Researcher: The target is a PqqD family protein from a Gemmatimonadales bacterium: MGSSTVYSRVPGIEVAPMQGESILFDPTTNRFCLLNDTAAAVWEHLANPATIEQISAELLIHFEAPAPAQVEQDVRAALEQFIELAFVAPEVAA

The starting antibody Fv, numbered sequentially along each chain, is: VH: EVQLQQSGAELVKPGASVKLSCTSSGFSLTDSIIQWVKQRPEEGLEWIGRIDLKTNSIKYDPKFQGKATITVDTSSNTAYLQLNSLTSEDTALYYCTRLDVPKGDIFHYWGQGTLVTVSA VL: DIQMTQSPASLSASVGETVTITCRASGNIANLLSWFQQKQGKSPQLLVYSASRLADGVPSRFSGSGSGTQYSLKINSLQPEDFGTYYCQHLRGSPRTFGGGTKLEIK

Predicted complex (target, then binder):
Amino acid sequence: MGSSTVYSRVPGIEVAPMQGESILFDPTTNRFCLLNDTAAAVWEHLANPATIEQISAELLIHFEAPAPAQVEQDVRAALEQFIELAFVAPEVAA
Amino acid sequence: EVQLQQSGAELVKPGASVKLSCTSSGFSLTDSIIQWVKQRPEEGLEWIGRIDLKTNSIKYDPKFQGKATITVDTSSNTAYLQLNSLTSEDTALYYCTRLDVPKGDIFHYWGQGTLVTVSA
Amino acid sequence: DIQMTQSPASLSASVGETVTITCRASGNIANLLSWFQQKQGKSPQLLVYSASRLADGVPSRFSGSGSGTQYSLKINSLQPEDFGTYYCQHLRGSPRTFGGGTKLEIK
């Protein structure tokens, strides 16, 4: 689960707009990811390190996401995809 | 510490408009939600609407569409509620609240309330 | 829009008793439910957030529970300072409606 785990952006990932959506791009690996609304919100929230609970609460309270049971699953899926692409990393406790 | 200070009581005539203010201390309003709540003397709490300063969005309960207008002046950390076309049903205590959602916790602060009395 | 049905509307109880107040939401609110206490002549104050988490400084005799559409506030060993009016509010979407309130009176 990792719900207490803090996640942060990997430095150097670029954002490009695409017809009302965004693409994340890593120029050092040539990997990219098209952001749907949930993934874009997750990425934006990670301008500061955050846990799944923090991101989910933001989506439900600030963005009024329409499907609360689905929100945590979508946040987790977005983070898993970002981690696989090396766009996001968990912070290791010092 | 966050404190919300609301403007003083208002005595107004039917058909008039009034603008209430709510000033927040302990400022970091860029991530805050400011809400307005109505309470008639013998009644419960009614949510009027909110302005979300993180998303720059404003939402109202449909019952207050056209009656209420919420604005914020971030330079003075002050939120406003304007009430139009006042009737006796608008006589109530009006609260502002501030909602902060840091790190999955919820902090919900209330102002002291502003009494609006609509009387001929 | 999500409607909140709060019960009972009023409740009389003696000091030392345990009371339970309930709120039912017309749709899933994902535990985004707050409980407030309003004493006579005062602003409401937060007691519980996220259905079950106590706000700072709230005595442990208060507890919240529930999930989905059904939520409860329990007050164990009622004290004289606990009487007043209690409200729930959901934070799932907008409008962020309140329950109708429960006036808790000392018998």
């Amino acid at each position: 689960m990792g719900s207490s785990t803090v996640y942060s952006r990997v430095p150097g990932i670029e954002v490009a707009p695409m017809q009302g959506e965004s693409i994340l791009f890593d120029p050092t690996t040539n990997r990219f990811c098209l952001l749907n609304d949930t993934a874009a919100a997750v990425w934006e929230h990670l301008a500061n390190p955050a846990t799944i609970e923090q991101i989910s609460a933001e989506l439900l309270i600030h963005f009024e996401a329409p499907a609360p049971a689905q929100v945590e699953q979508d946040v987790r899926a977005a983070l898993e995809q970002f981690i696989e692409l090396a766009f996001v990393a968990p912070e290791v406790a010092a | 510490e966050v404190q919300l200070q609301q403007s003083g009581a208002e005595l107004v005539k039917p058909g008039a408009s009034v603008k209430l203010s709510c000033t927040s201390s302990g400022f970091s309003l860029t991530d805050s939600i400011i809400q307005w709540v109505k309470q008639r003397p013998e009644e419960g709490l009614e949510w009027i609407g909110r302005i979300d300063l993180k998303t720059n969005s404003i939402k109202y309960d449909p019952k207050f569409q056209g009656k209420a207008t919420i604005t914020v002046d971030t330079s003075s950390n002050t939120a406003y509620l304007q009430l139009n076309s006042l009737t006796s049903e608008d006589t109530a205590l009006y609260y502002c609240t501030r909602l902060d959602v840091p790190k999955g916790d919820i902090f919900h602060y209330w102002g002291q309330g502003t009494l609006v009395t609509v009387s001929a | 829009d999500i409607q909140m049905t709060q019960s009972p509307a009023s409740l009389s109880a003696s000091v030392g008793e345990t009371v339970t107040i309930t709120c039912r939401a017309s749709g899933n609110i994902a535990n985004l439910l707050s409980w407030f206490q309003q004493k006579q002549g005062k602003s409401p104050q937060l007691l519980v957030y996220s259905a079950s988490r106590l706000a700072d400084g709230v005595p442990s005799r208060f507890s919240g529970s529930g999930s989905g559409t059904q939520y409860s506030l329990k007050i164990n060993s009622l004290q004289p300072e606990d009487f007043g009016t209690y409200y729930c509010q959901h934070l799932r979407g907008s409008p962020r409606t309140f329950g109708g309130g429960t006036k808790l009176e000392i018998k």

Modeller: All structures and binding effects here are computed estimates, untested by experiment.

Researcher: Take VH I106V with VL L91S/G93N/R96M. VH I106 and VL L91 rest against target I61, and VL G93 grazes L60 and E64. VL R96 hydrogen-bonds to the I61 backbone and forms a salt bridge with E64. True or false: predicted binding changes very little.

Modeller: False; it deteriorates, and the starting sequence remains the working design. No reliable pose emerges, but smaller side chains beside I61 and the loss of arginine's charge could both contribute.

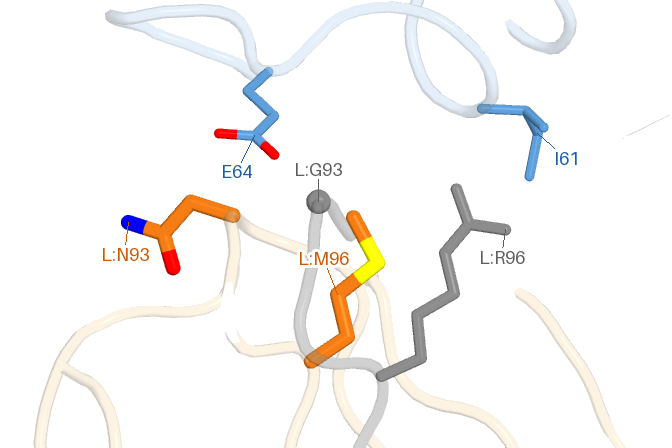
VL R96M/G93N near target I61 and E64, with old side chains gray, new ones orange and target residues blue. Throughout, dashed lines are the polar contacts of just the one model drawn; the discussion ignores those that don't recur across predictions.

Researcher: Next is VH K103P with VL G93N. The lysine only brushes target Q54. True or false: this strengthens predicted binding.

Modeller: False; it is essentially unchanged, so neither is kept. The proline meets target H45, the asparagine lies against E64, and VL S94 adds a backbone hydrogen bond to E64. These extra contacts bring no evident gain.

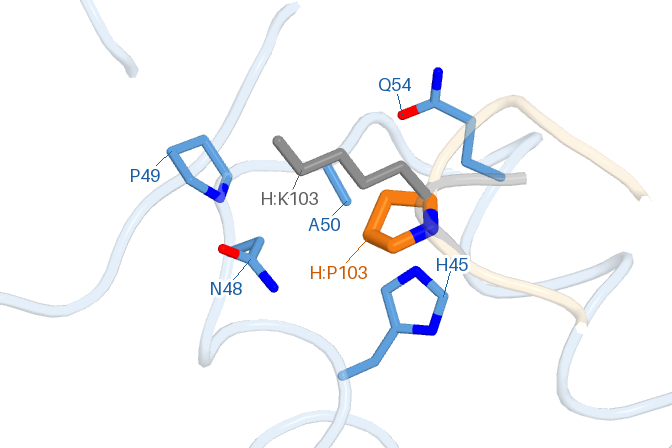
VH K103P near target H45 and Q54, with the old binder overlaid on the new pose.

Researcher: VH D52 lies against target H62 and hydrogen-bonds to it, while VH K103 skims Q54. Does VH D52E/K103G gain or lose affinity?

Modeller: It loses predicted affinity, and its placement is uncertain. Glutamate keeps the charge but may overreach H62, and glycine may loosen CDR-H3.

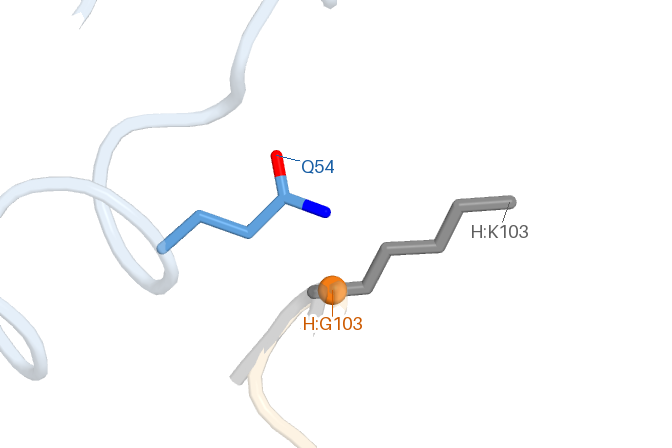
VH K103G near target Q54, overlaid on the earlier pose.

Researcher: Suppose the binder carries VH D52L/V101I and VL L32M/S94R. Besides the aspartate's bond to target H62, VH V101 contacts I61, VL L32 contacts L60 and I61, and VL S94 hydrogen-bonds to E64. Would binding get stronger?

Modeller: No, it is predicted to weaken greatly. Without a dependable pose I can only infer why: leucine cannot hydrogen-bond to H62, and arginine may be too long for the serine's place.

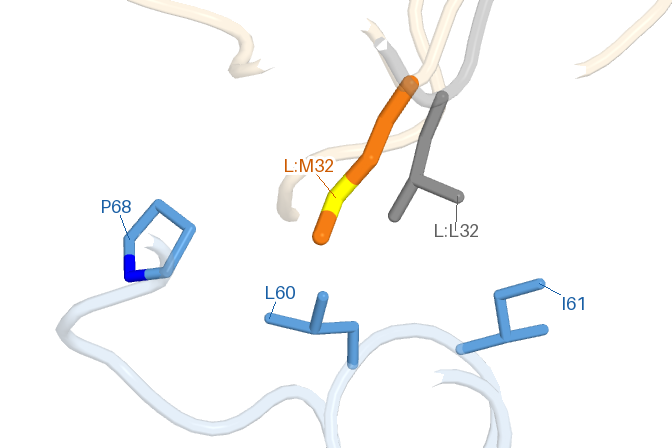
VL L32M near target L60, I61 and P68, overlaid on the earlier pose.

Researcher: VH D52S/I106F replaces one partner of target H62 and one of I61. Would it bind weaker than the working design, or stronger?

Modeller: Weaker, by prediction, with no trustworthy pose. Serine may fall short of H62, or the phenyl ring may crowd I61.

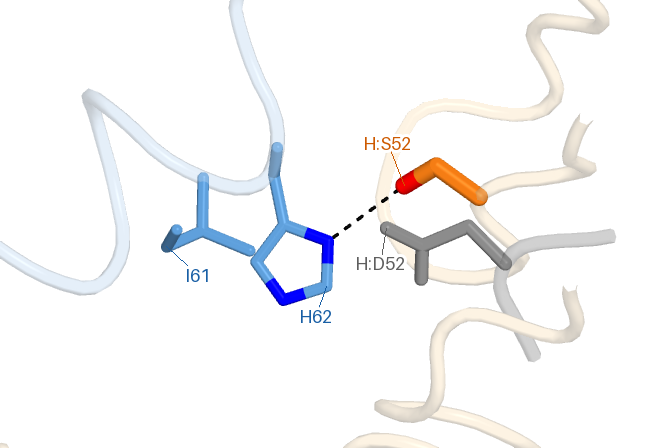
VH D52S near target I61 and H62.

Researcher: Consider VH D52N/K54N/K59H/V101W. D52 and V101 contact target H62 and I61. VH K54 pairs with E58 and touches H62, and VH K59 pairs with E64. Would it outcompete the working design?

Modeller: No, it is predicted to lose by a wide margin. The geometry is unresolved, but it gives up both lysines facing target glutamates and puts a bulky ring beside I61. Every VH D52 replacement has fared badly, though always alongside other mutations.

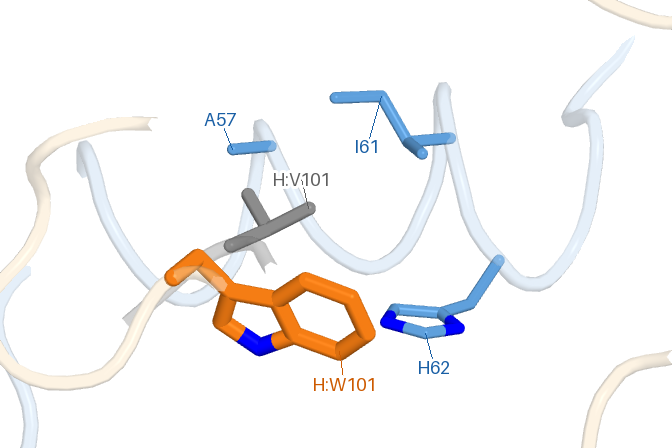
VH V101W near target A57, I61 and H62, overlaid on the earlier pose.

Researcher: VH T55 sits against target H62 and F63, and VH G104 just reaches Q54. True or false: VH T55V/G104R hardly changes predicted binding.

Modeller: False; it deteriorates, with no clear placement. Valine resembles threonine in shape but lacks its hydroxyl, which may matter here. Arginine could also strain a loop position suited to glycine.

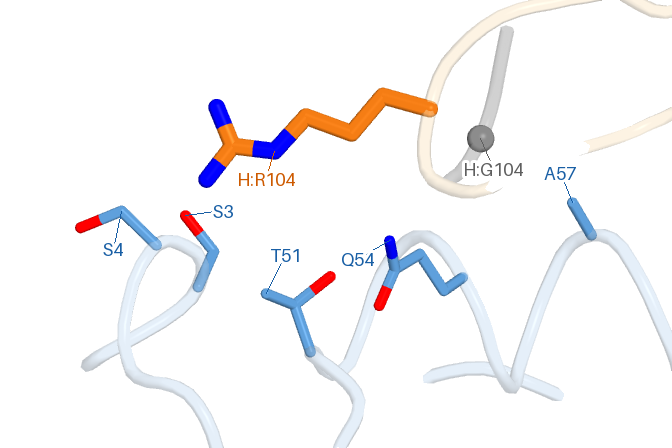
VH G104R near target T51, Q54 and A57, overlaid on the earlier pose.

Researcher: VL G93H/R96M changes the glycine grazing target L60 and E64, and the arginine bonded to I61 and E64. True or false: it strengthens binding.

Modeller: False; predicted binding weakens and the pose is unreliable. Both variants carrying VL R96M lose ground, suggesting that its salt bridge and backbone hydrogen bond matter. Methionine can replace neither.

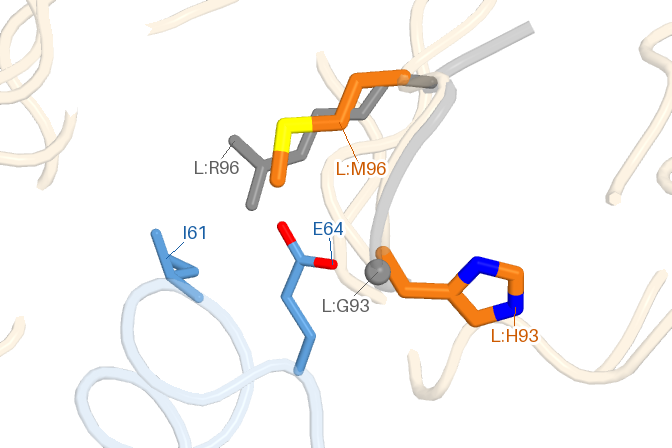
VL R96M/G93H near target I61 and E64.

Researcher: VL L91 leans on target I61, while VL R92 hydrogen-bonds to the P66 backbone and touches P68. Does VL L91Y/R92M gain or lose affinity?

Modeller: It is expected to lose affinity. No convincing pose shows why, though tyrosine may fit poorly against I61.

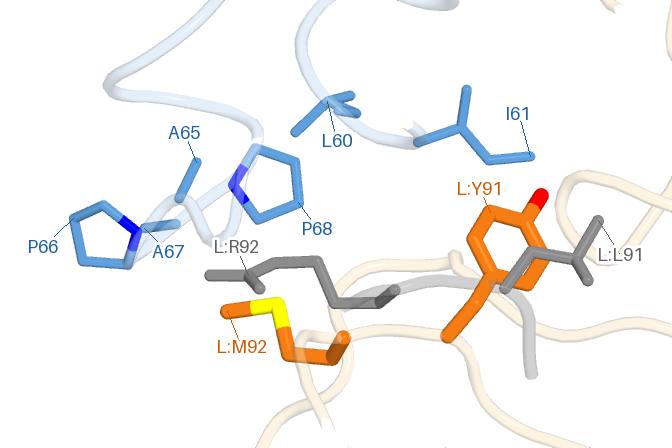
VL R92M/L91Y near target L60, I61, P66 and P68.

Researcher: Now VH V101T/P102K/K103P with VL G93N. The valine contacts target I61, VH P102 has no stable partner, and the lysine and glycine make only glancing contacts. Would binding get stronger?

Modeller: Yes, it is predicted to, and this becomes the working design. VH T101 keeps the I61 contact, reaches E58 and hydrogen-bonds to H62. VH P103 meets N48, VL N93 meets E64, and VL S94 gains its backbone bond to E64. Since K103P and G93N together were neutral, V101T or P102K probably makes the difference. Threonine's hydroxyl is the likelier explanation, as VH K102 finds no lasting contact.

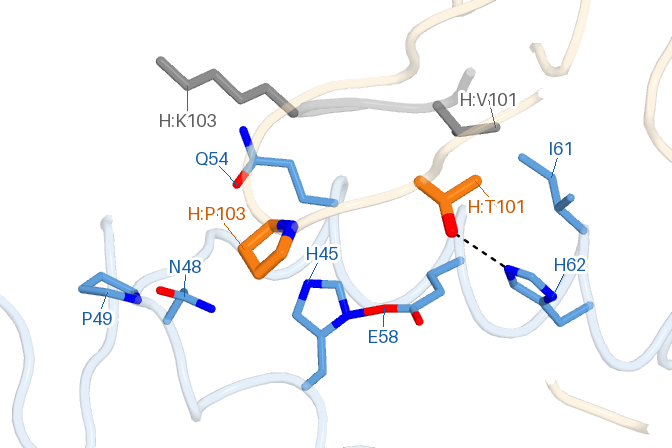
VH V101T/K103P near target N48, E58, I61 and H62.

Researcher: On that background, VL L91Y/N93W replaces the leucine against target I61 and the asparagine against E64. Weaker or stronger?

Modeller: Weaker, the prediction says. Tryptophan still contacts E64, but tyrosine only skims L60 and I61. VL L32 loses A57 and I61 and picks up P68, while VH I33 and L99 gain contact with I61. The larger rings seem to shift the fit around the target helix.

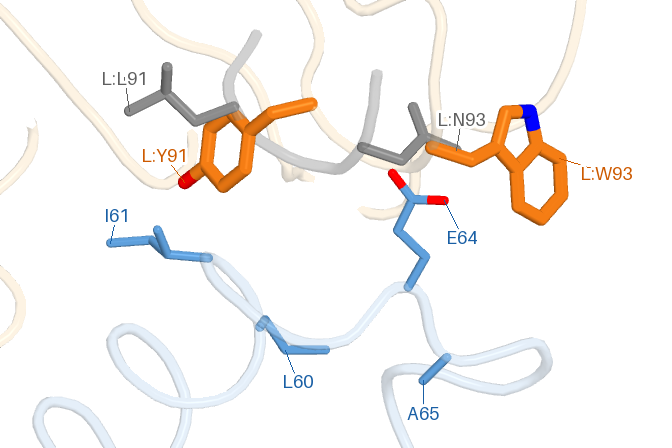
VL N93W/L91Y near target L60, I61, E64 and A65.

Researcher: Take VH R50H/T55Y/G104S with VL S94K. VH R50 forms a salt bridge with target E64, which VL S94 holds through side chain and backbone. VH T55 contacts H62 and F63, and the VH G104 backbone bonds to Q54. Would it outcompete the working design?

Modeller: No, it is predicted to fall far behind, with no credible pose. Two partners of E64 change at once, and lysine's charge may not compensate for losing serine's short-range hydrogen bond. Tyrosine could also crowd F63.

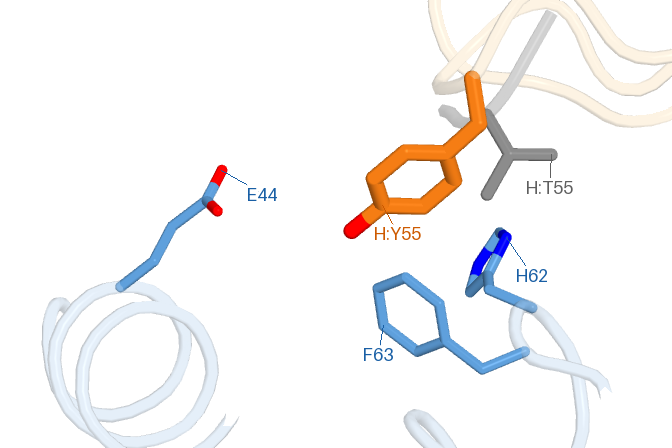
VH T55Y near target E44, H62 and F63.

Researcher: Next, VH T55S with VL R92L. The threonine touches target H62 and F63; the arginine bonds to the A65 and P66 backbones and touches P68. True or false: predicted binding changes very little.

Modeller: False; it improves, and both join the working design. VH S55 hydrogen-bonds to the H62 backbone and keeps F63. VL L92 covers L60 and P68, a nonpolar patch that plausibly suits leucine. VL N93 now bonds to the A65 backbone and VH K54 to H45, although VL A30 loses P68. Neither mutation can be credited alone.

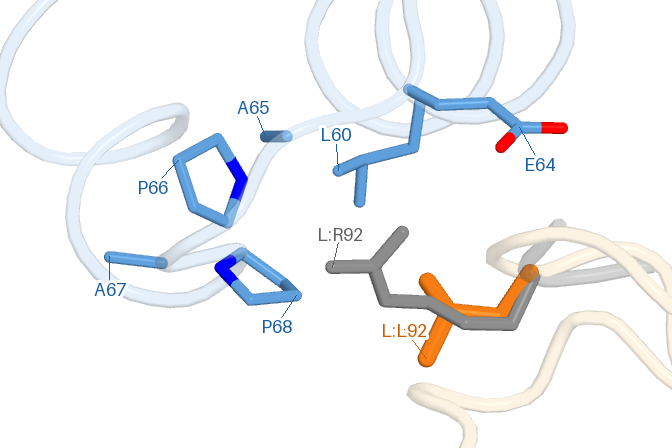
VL R92L near target L60, A65, P66 and P68.

Researcher: VH N56 has no consistent target contact, and VL S94 hydrogen-bonds twice to target E64. True or false: VH N56G with VL S94T strengthens binding.

Modeller: False; predicted binding gets much weaker. Threonine only grazes E64, and neighboring VL N93 loses both E64 and A65. The extra methyl group may displace this stretch of CDR-L3. VH G56 still has no regular partner, but could alter its own loop.

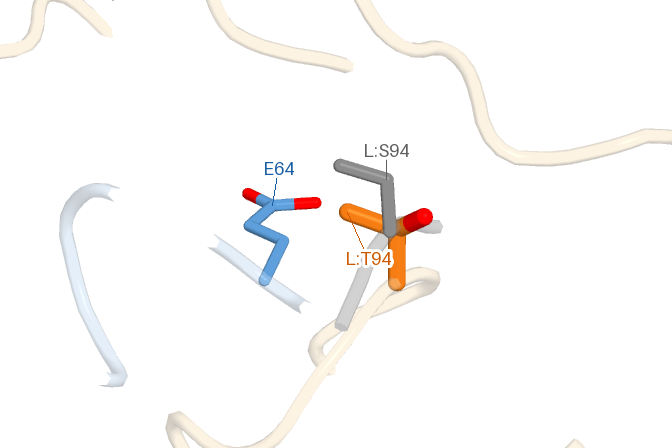
VL S94T near target E64.

Researcher: What about VH D31N/T101R with VL R53A/N93L? VH D31 and VL R53 brush target H62 and Q54, respectively. VH T101 now hydrogen-bonds to E58 and H62, and VL N93 contacts E64 and bonds to the A65 backbone. Gain or loss?

Modeller: A large predicted loss, with no settled pose. Arginine may not fit where threonine does, despite the nearby glutamate, and leucine removes a polar group beside E64 and A65.

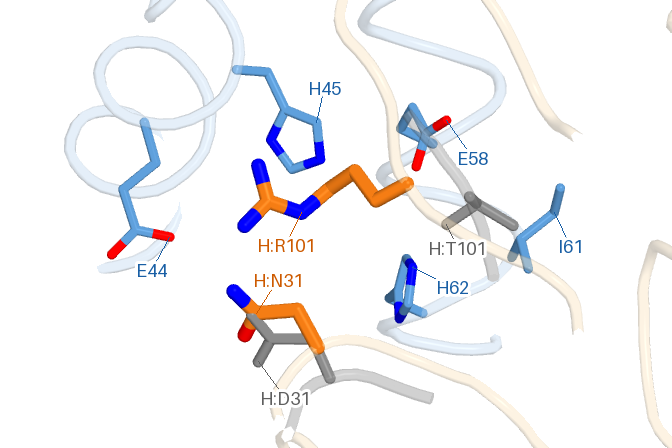
VH T101R/D31N near target E58, I61 and H62.

Researcher: Suppose it carries VH R50Y/S55L and VL L32I/L92F. VH R50 pairs with target E64, and VH S55 bonds to the H62 backbone beside F63. VL L32 contacts A57, L60 and I61, and VL L92 contacts L60 and P68. Would binding get stronger?

Modeller: No, it is expected to weaken sharply, and the placement is doubtful. The VH mutations remove a charge and a hydroxyl that both had partners, while the VL mutations reshape side chains on the nonpolar patch. Any could contribute.

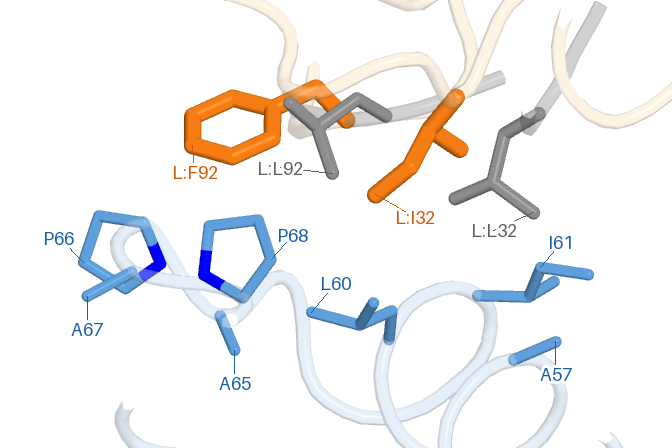
VL L92F/L32I near target A57, L60, I61 and P68.

Researcher: Take VH D31T with VL A30Y. The aspartate just brushes target H62, and the alanine now has no persistent contact. Weaker than the working design, or stronger?

Modeller: Stronger, by prediction, and both are kept. VH T31 still only skims H62, whereas VL Y30 spreads across L60, P68 and A69. Its ring probably buries nonpolar surface beyond alanine's reach, though the pair's effects are not separated.

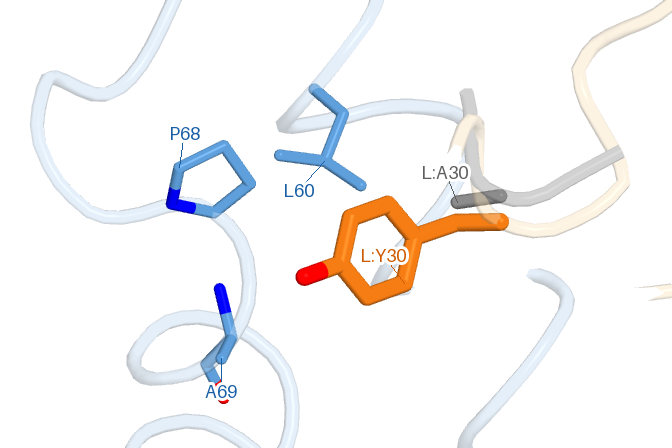
VL A30Y near target L60, P68 and A69.

Researcher: Which design is best overall?

Modeller: That one, carrying VH D31T/T55S/V101T/P102K/K103P and VL A30Y/R92L/G93N. It is predicted to bind far better than the start, with moderate confidence in the interface: VH: EVQLQQSGAELVKPGASVKLSCTSSGFSLTTSIIQWVKQRPEEGLEWIGRIDLKSNSIKYDPKFQGKATITVDTSSNTAYLQLNSLTSEDTALYYCTRLDTKPGDIFHYWGQGTLVTVSA VL: DIQMTQSPASLSASVGETVTITCRASGNIYNLLSWFQQKQGKSPQLLVYSASRLADGVPSRFSGSGSGTQYSLKINSLQPEDFGTYYCQHLLNSPRTFGGGTKLEIK

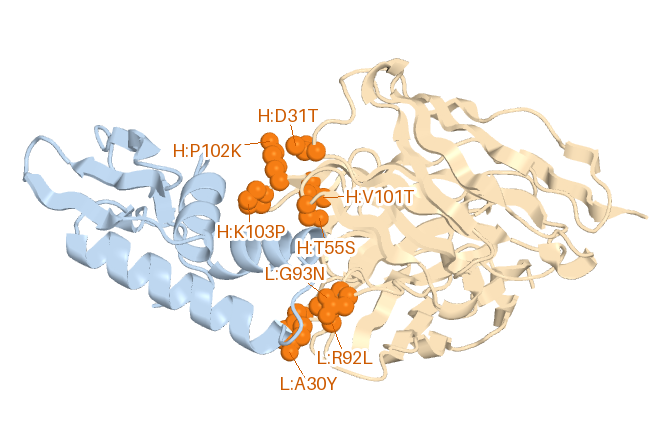
The final complex, with the target pale blue, the binder pale orange and mutated side chains as orange spheres.

Researcher: What does this target want from a binder?

Modeller: The predictions favor three features. Target E64, in a loop, wants positive charge and precisely placed hydrogen bonds: arginines at VH 50 and VL 96 and serine at VL 94, with VL N93 and VH K59 alongside.

Target H62 and E58, on the preceding helix, favor short polar side chains at VH D52, S55 and T101. VH K54 supplies a salt bridge to E58, and VH I33 rests against H62.

The nonpolar surface of target A57, L60, I61, P68 and A69 favors leucines at VL 32 and 92, with tyrosine at VL 30 covering its edge.

The predictions argue against removing the arginines around E64, replacing VH D52, enlarging VL S94, or putting bulky residues at VH 55, VH 101 or VL 91. Every variant combines mutations, so these single-position preferences remain inferences.